# Designing a minibinder against a GlcNAc-PI de-N-acetylase

The surface covered by this binder centres on a loop rich in phenylalanine, proline and valine, with helices on either side, neighbouring strands, and charged residues around the rim. It belongs to a GlcNAc-PI de-N-acetylase from Candidatus Lloydbacteria, and the sequence shown may be one domain of that protein. The binder has 78 residues and meets the surface with its first and second helices. All structures and binding effects described here are computed, and none is measured.

Target sequence: MKILVVTAHPDDFETGMGGLALRLTQAGHTIISIVMTAGTDVKDTLVRIGESKSAHAFLGVIPVFAPFFIRQLWVNEDSRNTFRTMMEKISPNAVFAMWGMDIHQDHRAVSILTIEPCLQKGIHTELFAMEVCSRPGVPQSLGFAPTHYCDITGAAVATKREMLACHKSQGFDSIRVAHEEMERNRGTECGVRYAEAFVRLTRCGELHPELAKFLIPSPYKLPRMMGIDAKP

Starting binder: SKKERIEFAKLQLKDLAELLKEAKENKNEDAIIIVLIFIAELMQKVAKVFSGDDDDDDDFDEEMRELFKELAKEIEKM

Structure prediction before any mutation:
């Protein structure tokens, strides 16, 4: 499968789907990673591009950086046309976008620009939103209700941690515990030790068979008879 | 500022040019397409900076022009 991932900042990719991305690349799937901004200035941009390239190297993926500073990406006719053209020329089988109700303005802009062309006539792709937040509970308070999970227990979560550690300028040690807590909580929701969570935004038809191998359907499949999910 | 925008453009053009070489070596056609789209976007942004209301720095204009010429040659080799 050809999988397109569009994120706002360096480390968003690893945070949202680093574990799933490893499992997809090990299965021979192609990941196209686009990072829409890299830094707040020229010096910060140099540092963060280097860190992101080092992190992506764990997957054999080369990230592509769009020519925007952080907080200077806008939804307008030019950016919408750029994303429409990109989506048409790439024709991915699956797209992973940022959550549309995110706190960060860049995350919201990237979400709109990524999702909009996927809903246009003649484009047929799987479309998922991912959570990109290092604080457990914040995605839920913003309406992120997972439809699918990826089990990242074992080597996948270990590699994800190494990818995140490449972002030295972001103080990974101070956020490592928050990342682990998010993944553990999502693992509990779907019955594994560690997971990444996703919302399927296209609900028509069966999930693509090659993608379905990596995803666990949402908690409506968890045992309600255990009393944890049995609310009126 | 105009100076900071020009410095950013030079960094991004250099990064996109390096990535174009890597994508060609790896025969990654999708990365090539994306890089070319972002080069075109960056060229439009730079054109707006130099065609705008501020003509103060010919040294930056000349250096940017040479970068675009080098990049255009790299694209034509494809």
């Amino acid at each position: 499968m050809k999988i397109l991932v569009v994120t706002a900042h360096p480390d968003d990719f690893e945070t949202g789907m680093g574990g799933l991305a490893l499992r997809l690349t090990q299965a021979g799937h192609t990941i196209i990673s686009i990072v829409m901004t890299a830094g707040t200035d020229v010096k910060d941009t140099l540092v963060r591009i280097g860190e992101s390239k080092s992190a992506h190297a764990f997957l054999g993926v080369i990230p592509v950086f769009a020519p925007f500073f952080i907080r200077q990406l806008w939804v307008n006719e030019d950016s919408r046309n750029t994303f429409r053209t990109m989506m048409e020329k790439i024709s991915p089988n699956a797209v992973f976008a940022m959550w549309g109700m995110d706190i960060h303005q860049d995350h919201r802009a990237v979400s709109i620009l990524t999702i909009e062309p996927c809903l246009q006539k003649g484009i047929h792709t799987e479309l998922f939103a991912m959570e990109v937040c290092s604080r457990p509970g914040v995605p839920q308070s913003l309406g992120f209700a997972p439809t699918h999970y990826c089990d990242i227990t074992g080597a996948a979560v270990a590699t994800k941690r190494e990818m995140l550690a490449c972002h030295k300028s972001q103080g990974f040690d101070s956020i490592r515990v928050a990342h682990e807590e998010m993944e553990r909580n999502r693992g509990t929701e779907c019955g594994v030790r560690y997971a990444e969570a996703f919302v399927r935004l296209t609900r028509c038809g069966e999930l693509h068979p090659e993608l379905a191998k990596f995803l666990i359907p949402s908690p409506y499949k968890l045992p309600r008879m255990m009393g944890i999910d049995a609310k009126p | 500022s105009k100076k900071e925008r020009i410095e950013f453009a030079k960094l991004q053009l250099k990064d996109l040019a390096e990535l174009l070489k890597e994508a060609k070596e790896n025969k990654n056609e999708d990365a090539i397409i994306i890089v070319l789209i972002f080069i075109a976007e960056l060229m439009q942004k730079v054109a707006k900076v130099f065609s705008g209301d501020d003509d103060d720095d010919d040294d930056f204009d000349e250096e940017m022009r040479e970068l675009f010429k080098e990049l255009a040659k790299e694209i034509e080799k494809m």

Each step makes one or more substitutions in the running best, which at the outset is the starting binder.

## Step 1: F8M

Q: Binder Phe8, in the first helix, rests against target Thr45, Pro67, Phe68 and Phe69. Is the F8M variant predicted to retain less affinity for the target than the running best?

A: No, it is predicted to hold more, and F8M is carried forward. Met8 keeps Thr45 and Phe69, leaves Pro67 and Phe68, and reaches target Asp41 and Val42. A flexible, greasy chain may fit the space between the target's helix and loop more easily than a rigid ring does.

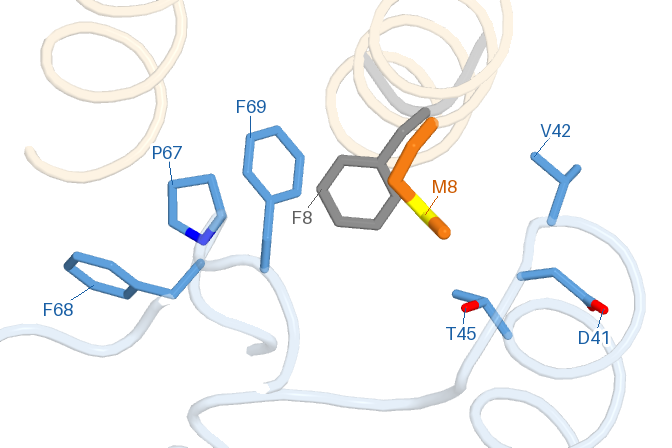
F8M beside target Asp41, Val42, Thr45, Pro67, Phe68 and Phe69, with the old side chain in gray, the new one in orange and target residues in blue. Only one of the repeated predictions is pictured each time, with dashes for its possible hydrogen bonds; a bond that most other predictions lack is treated as absent in the text.

## Step 2: L11Y

Q: Binder Leu11, in the first helix, lies against Val42, Thr45 and Leu46 on a target helix. If we swap in L11Y, does the modelled binder hold onto the target any differently?

A: Yes, it is predicted to lose much of its hold, and Leu11 stays. Tyr11 retains only Leu46, and binder Leu19 loses target Ile62. In this version of the binder, the larger ring seems to settle poorly and may disturb packing farther along the helix.

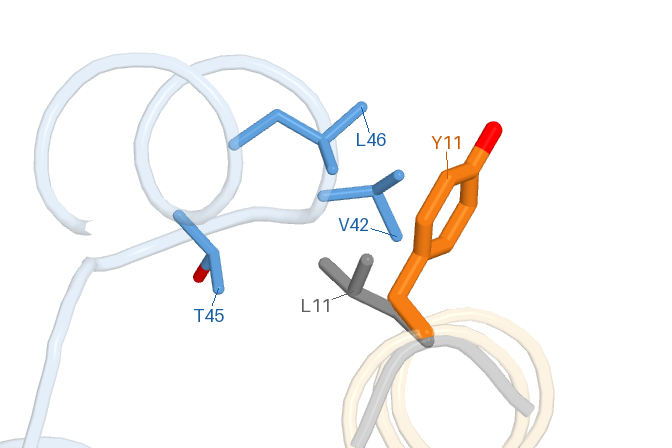
L11Y with target Val42, Thr45 and Leu46.

## Step 3: A9L and Q12I

Q: In the binder's first helix, Ala9 has no lasting contact with the target, while Gln12 touches target Pro67. Is the variant with A9L and Q12I predicted to bind more strongly?

A: Yes, it appears to bind more strongly, and both substitutions join F8M in the running best. Leu9 meets target Pro67 and Phe69, and Ile12 meets Phe65 and Pro67. Covering this nonpolar loop with hydrocarbon is a plausible reason, although neither substitution can take the credit alone.

Other contacts shift too. Binder Glu4 gains a hydrogen bond to the backbone of target Val42 and comes up against the like-charged Asp41. Binder Met8, Glu22 and Phe38 lose their packing with target Thr45, Ile62 and Phe65, respectively.

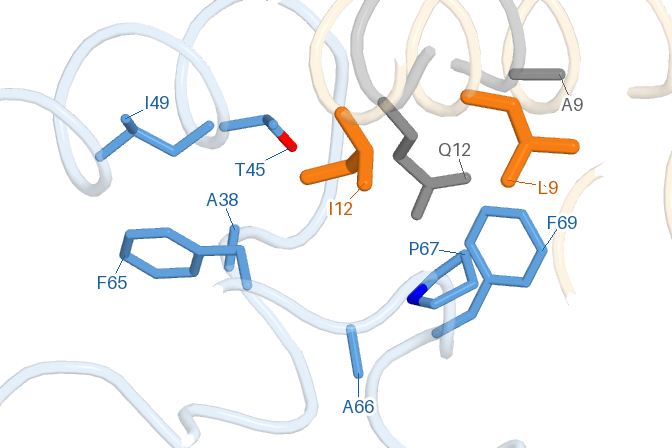
A9L and Q12I near target Phe65, Ala66, Pro67 and Phe69.

## Step 4: E7K and A31L

Q: Binder Glu7, in the first helix, touches target Val42, while Ala31, in the second, makes no steady contact. Do E7K and A31L together favour or disfavour predicted binding?

A: They do neither, so neither is kept. Lys7 still leans on Val42, and Leu31 only grazes target Val64. Valine has no charge, so the contact at position 7 probably uses the carbon stem that glutamate and lysine share.

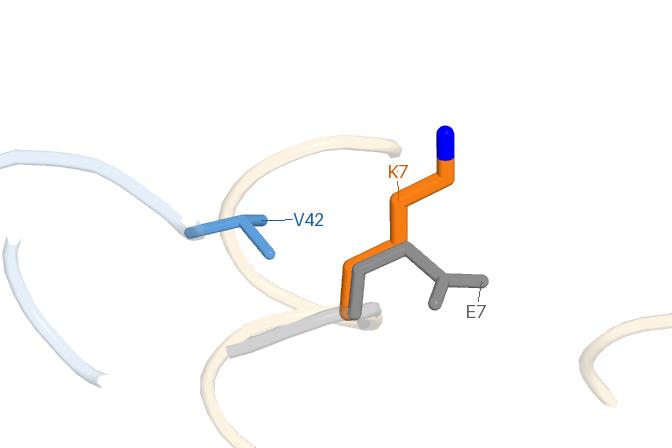
E7K next to target Val42.

## Step 5: E4D

Q: Binder Glu4, near the start of the first helix, touches target Asp41 and Val42 and hydrogen-bonds to the Val42 backbone. May I ask whether E4D is bad news for predicted binding?

A: No, it is neither good nor bad, and Glu4 stays. The shorter Asp4 keeps Val42 but gives up both the hydrogen bond and the close approach to Asp41. Losing a favourable bond may offset the relief from charge repulsion, or both may matter little.

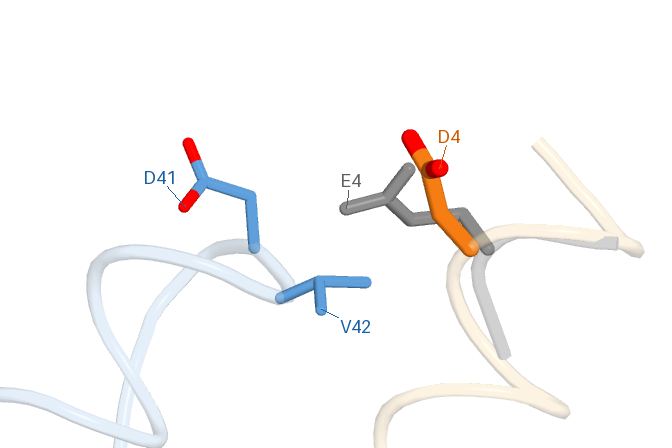
E4D with target Asp41 and Val42.

## Step 6: L11Y and A31L

Q: Binder Leu11 still sits against target Val42, Thr45 and Leu46, and binder Ala31 has no regular partner. With L11Y and A31L, is the variant expected to retain less affinity than the running best?

A: No, it is expected to retain about the same, and the pair is not adopted. Tyr11 now reaches Val42 as well as Leu46, while Leu31 brushes target Val64. Keeping Val42 may help explain the contrast with step 2. This variant also carries Leu9, Ile12 and Leu31, so the cause is uncertain, but the cost of tyrosine seems to depend on its surroundings.

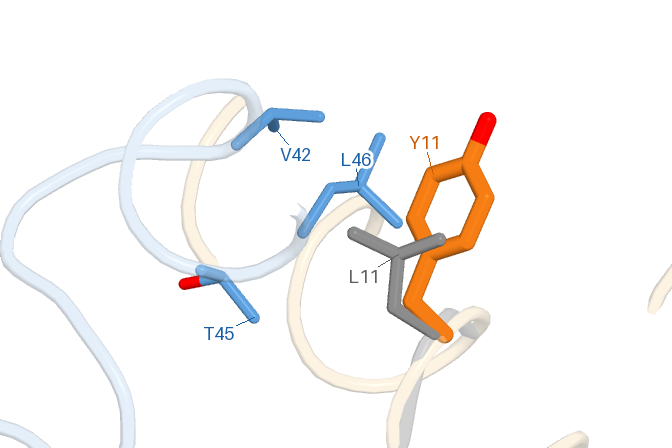
L11Y shown against target Val42, Thr45 and Leu46.

## Step 7: E22V

Q: Binder Glu22, late in the first helix, just skims target Ile62. If we swap in E22V, does the predicted hold on the target change?

A: Not really; it is much the same as before, and Glu22 remains. Val22 makes no steady target contact. A nonpolar residue might suit isoleucine, but this short one apparently sits too far away.

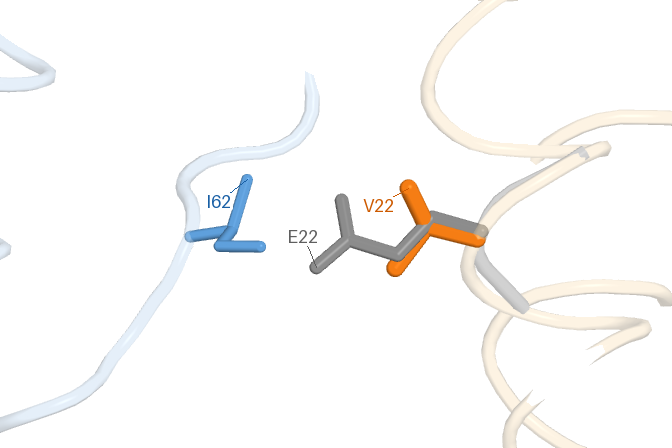
E22V near target Ile62.

## Step 8: I34V

Q: Binder Ile34, in the second helix, nestles among the target's own Ile34, Val64, Met86 and Ile90. Is the I34V variant predicted to bind more strongly?

A: No, it appears comparable, and the isoleucine is retained. Val34 reaches the same partners despite being one carbon smaller. This hydrophobic patch seems content with either branched side chain.

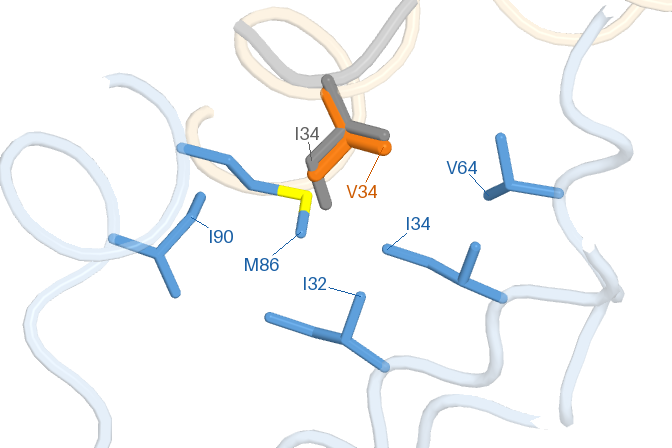
Binder substitution I34V among target Ile32, Ile34, Val64, Met86 and Ile90.

## Step 9: E4S

Q: Binder Glu4 hydrogen-bonds to the backbone of target Val42 while lying close to the negative Asp41. Does E4S favour or disfavour binding in the model?

A: It does neither, and the running best is unchanged. Small, neutral Ser4 makes only faint contact with Asp41 and Val42. As with aspartate, the hydrogen bond and the repulsion disappear together, which may leave little net effect.

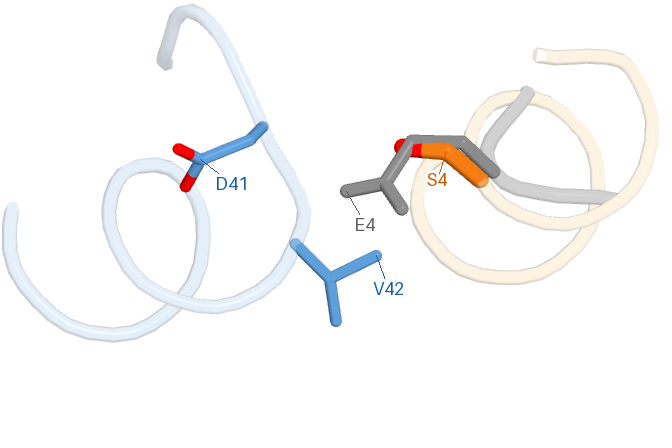
E4S beside target Asp41 and Val42.

## Step 10: E7N and I12R

Q: In the binder's first helix, Glu7 touches target Val42, and Ile12 covers target Phe65 and Pro67. Would you mind telling me whether E7N with I12R is bad news for predicted binding?

A: Yes, it is bad news, and both are dropped. Asn7 hardly reaches Val42, and Arg12 trades nonpolar packing for hydrogen bonds to the backbone of target Ala66 and Phe68. Binder Leu9 loses target Pro67, Glu4 loses its packing with Val42, and Met8 exchanges Thr40 for Thr45, while binder Phe38 gains target Met86.

The new hydrogen bonds may not repay the cost of putting a charge on a greasy loop. Arg12 is therefore the likelier culprit, but this step cannot separate it from Asn7.

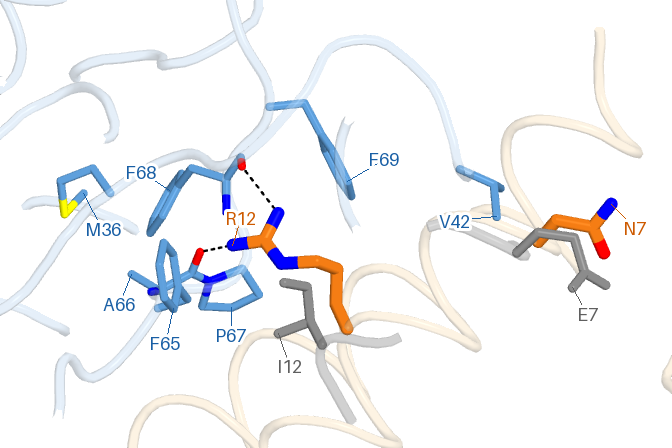
E7N and I12R with target Val42, Phe65, Ala66, Pro67, Phe68 and Phe69.

## Step 11: F38R

Q: Binder Phe38, in the second helix, presses against target Ile34, Val64, Ala66 and Pro67. Is the F38R variant predicted to retain less affinity than the running best?

A: Yes, it is predicted to retain far less, so Phe38 stays. The variant cannot be placed on the target with confidence, so its contacts are unknown. A likely explanation is that arginine brings a charge into a nonpolar site with nothing to balance it.

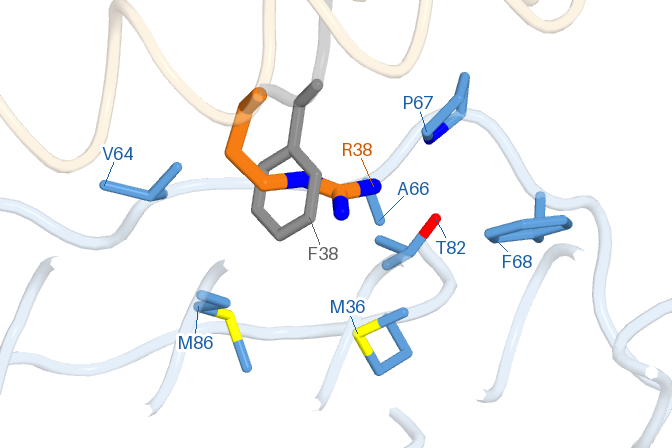
F38R with target Val64, Ala66, Pro67, Phe68 and Met86.

## Step 12: E4V

Q: Binder Glu4 lies against target Asp41 and Val42, with its hydrogen bond to the Val42 backbone. If we swap in E4V, is the binder expected to hold on any differently?

A: Not really; the predicted hold is about the same, and E4V is set aside. Val4 only brushes those residues, and binder Leu19 loses target Ile62 at no evident overall cost. Aspartate, serine and valine all fare like glutamate, suggesting that this edge position contributes little on balance.

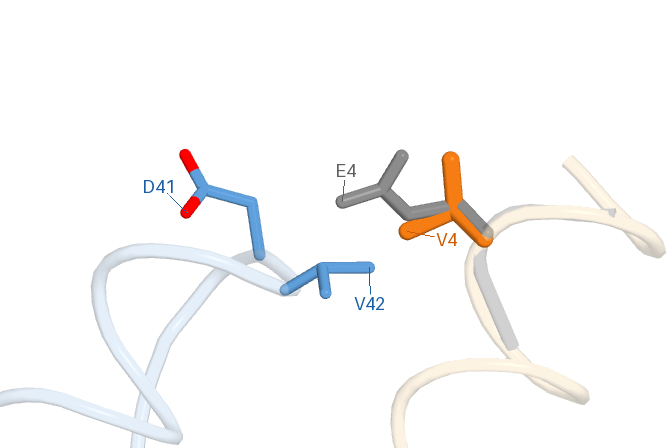
E4V next to target Asp41 and Val42.

## Step 13: I12V

Q: Binder Ile12 lies over Phe65 and Pro67 in the target's loop. Is the I12V variant predicted to bind more strongly?

A: No, it appears comparable, and Ile12 is kept. Val12 preserves both contacts. Together with steps 3 and 10, this suggests that nonpolar character matters more here than exact size.

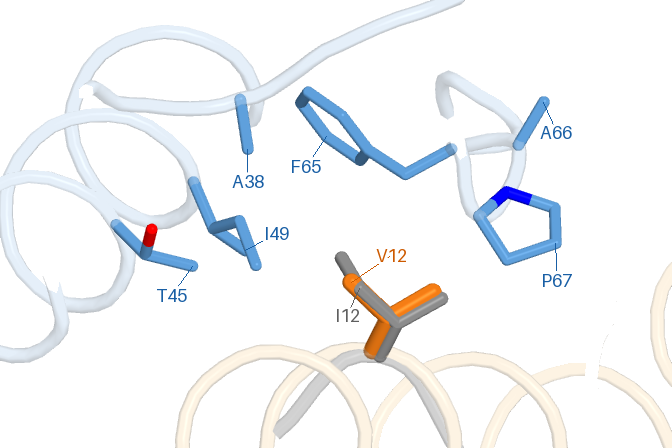
I12V near target Phe65, Ala66 and Pro67.

## Step 14: E7A and E18Q

Q: In the binder's first helix, Glu7 rests on target Val42, and Glu18 makes slight contact with target Lys53. Do E7A and E18Q favour or disfavour computed binding?

A: They do neither, and both glutamates stay. Ala7 scarcely reaches Val42, and Gln18 has no stable partner. Both original contacts seem dispensable. Since Ala7 loosens the Val42 contact much as Asn7 does, suspicion for step 10 falls further on Arg12.

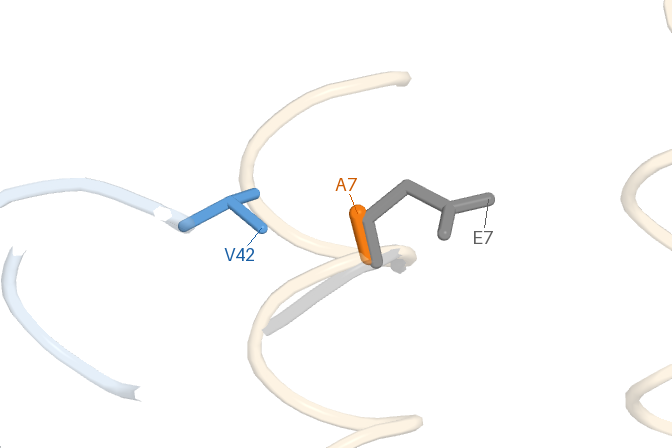
E7A beside target Val42.

## Step 15: F38W and E41I

Q: In the binder's second helix, Phe38 contacts target Ile34, Val64, Ala66 and Pro67, while Glu41 touches Pro67 and Phe68 and hydrogen-bonds to Thr82. May I ask whether F38W with E41I is bad news for modelled binding?

A: No, it is neither good nor bad, and the running best stands. Trp38 leaves target Val64, keeps its other partners, and adds Met36, Phe68, Thr82 and Met86. Ile41 keeps Pro67 and Phe68 and touches Thr82 without a hydrogen bond. Binder Lys45 loses target Pro67, and binder Lys48 loses its salt bridge to target Asp78. Wider nonpolar coverage may be cancelled by these losses, though the separate effects of the two substitutions are unknown.

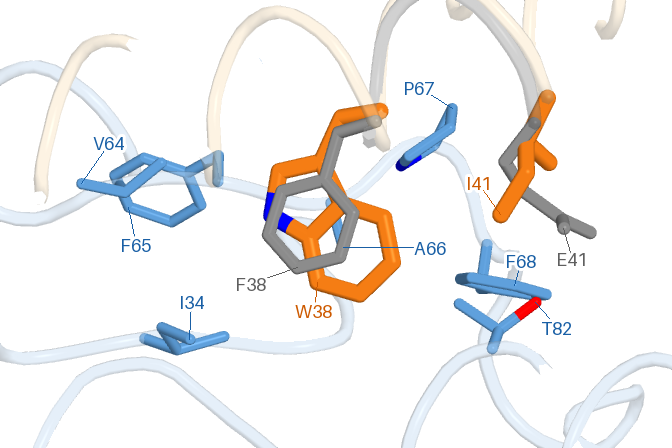
F38W and E41I with target Ile34, Val64, Ala66, Pro67, Phe68 and Thr82.

## The overall best design

The best design comes from step 3 and carries F8M, A9L and Q12I. It is predicted to bind far better than the starting binder, and its interface is modelled with confidence.

Final binder: SKKERIEMLKLILKDLAELLKEAKENKNEDAIIIVLIFIAELMQKVAKVFSGDDDDDDDFDEEMRELFKELAKEIEKM

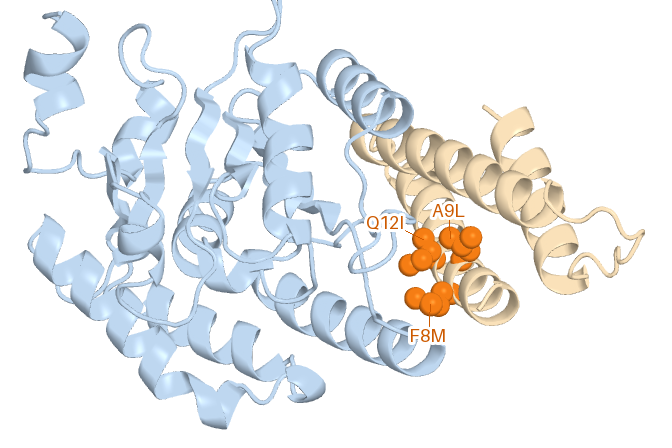
The final complex, with the target in pale blue, the binder in pale orange and the side chains that differ from the start as orange spheres.

## What this target wants from a binder

The predictions favour nonpolar coverage of the target loop from Val64 to Phe69 and of the helix around Val42. On the binder's first helix, that means flexible methionine at position 8, with leucine at 9 paired with isoleucine or valine at 12. Leucine is the safer choice at 11. On the second helix, isoleucine or valine suits position 34, and an aromatic ring suits 38, where phenylalanine serves and tryptophan is tolerated alongside Ile41.

Binder Leu19, Ile33, Ile37 and Leu42 extend the nonpolar face. Around it, binder Asp15, Asp30 and Lys48 form salt bridges with target Lys53, Lys2 and Asp78. None of these binder residues is substituted, so their importance is untested.

The changes tried at binder positions 4, 18, 22 and 31, and lysine or alanine at 7, bring no predicted gain. The predictions argue for caution with tyrosine at 11, and for keeping arginine off the target's nonpolar loop, clearly at position 38 and probably at 12.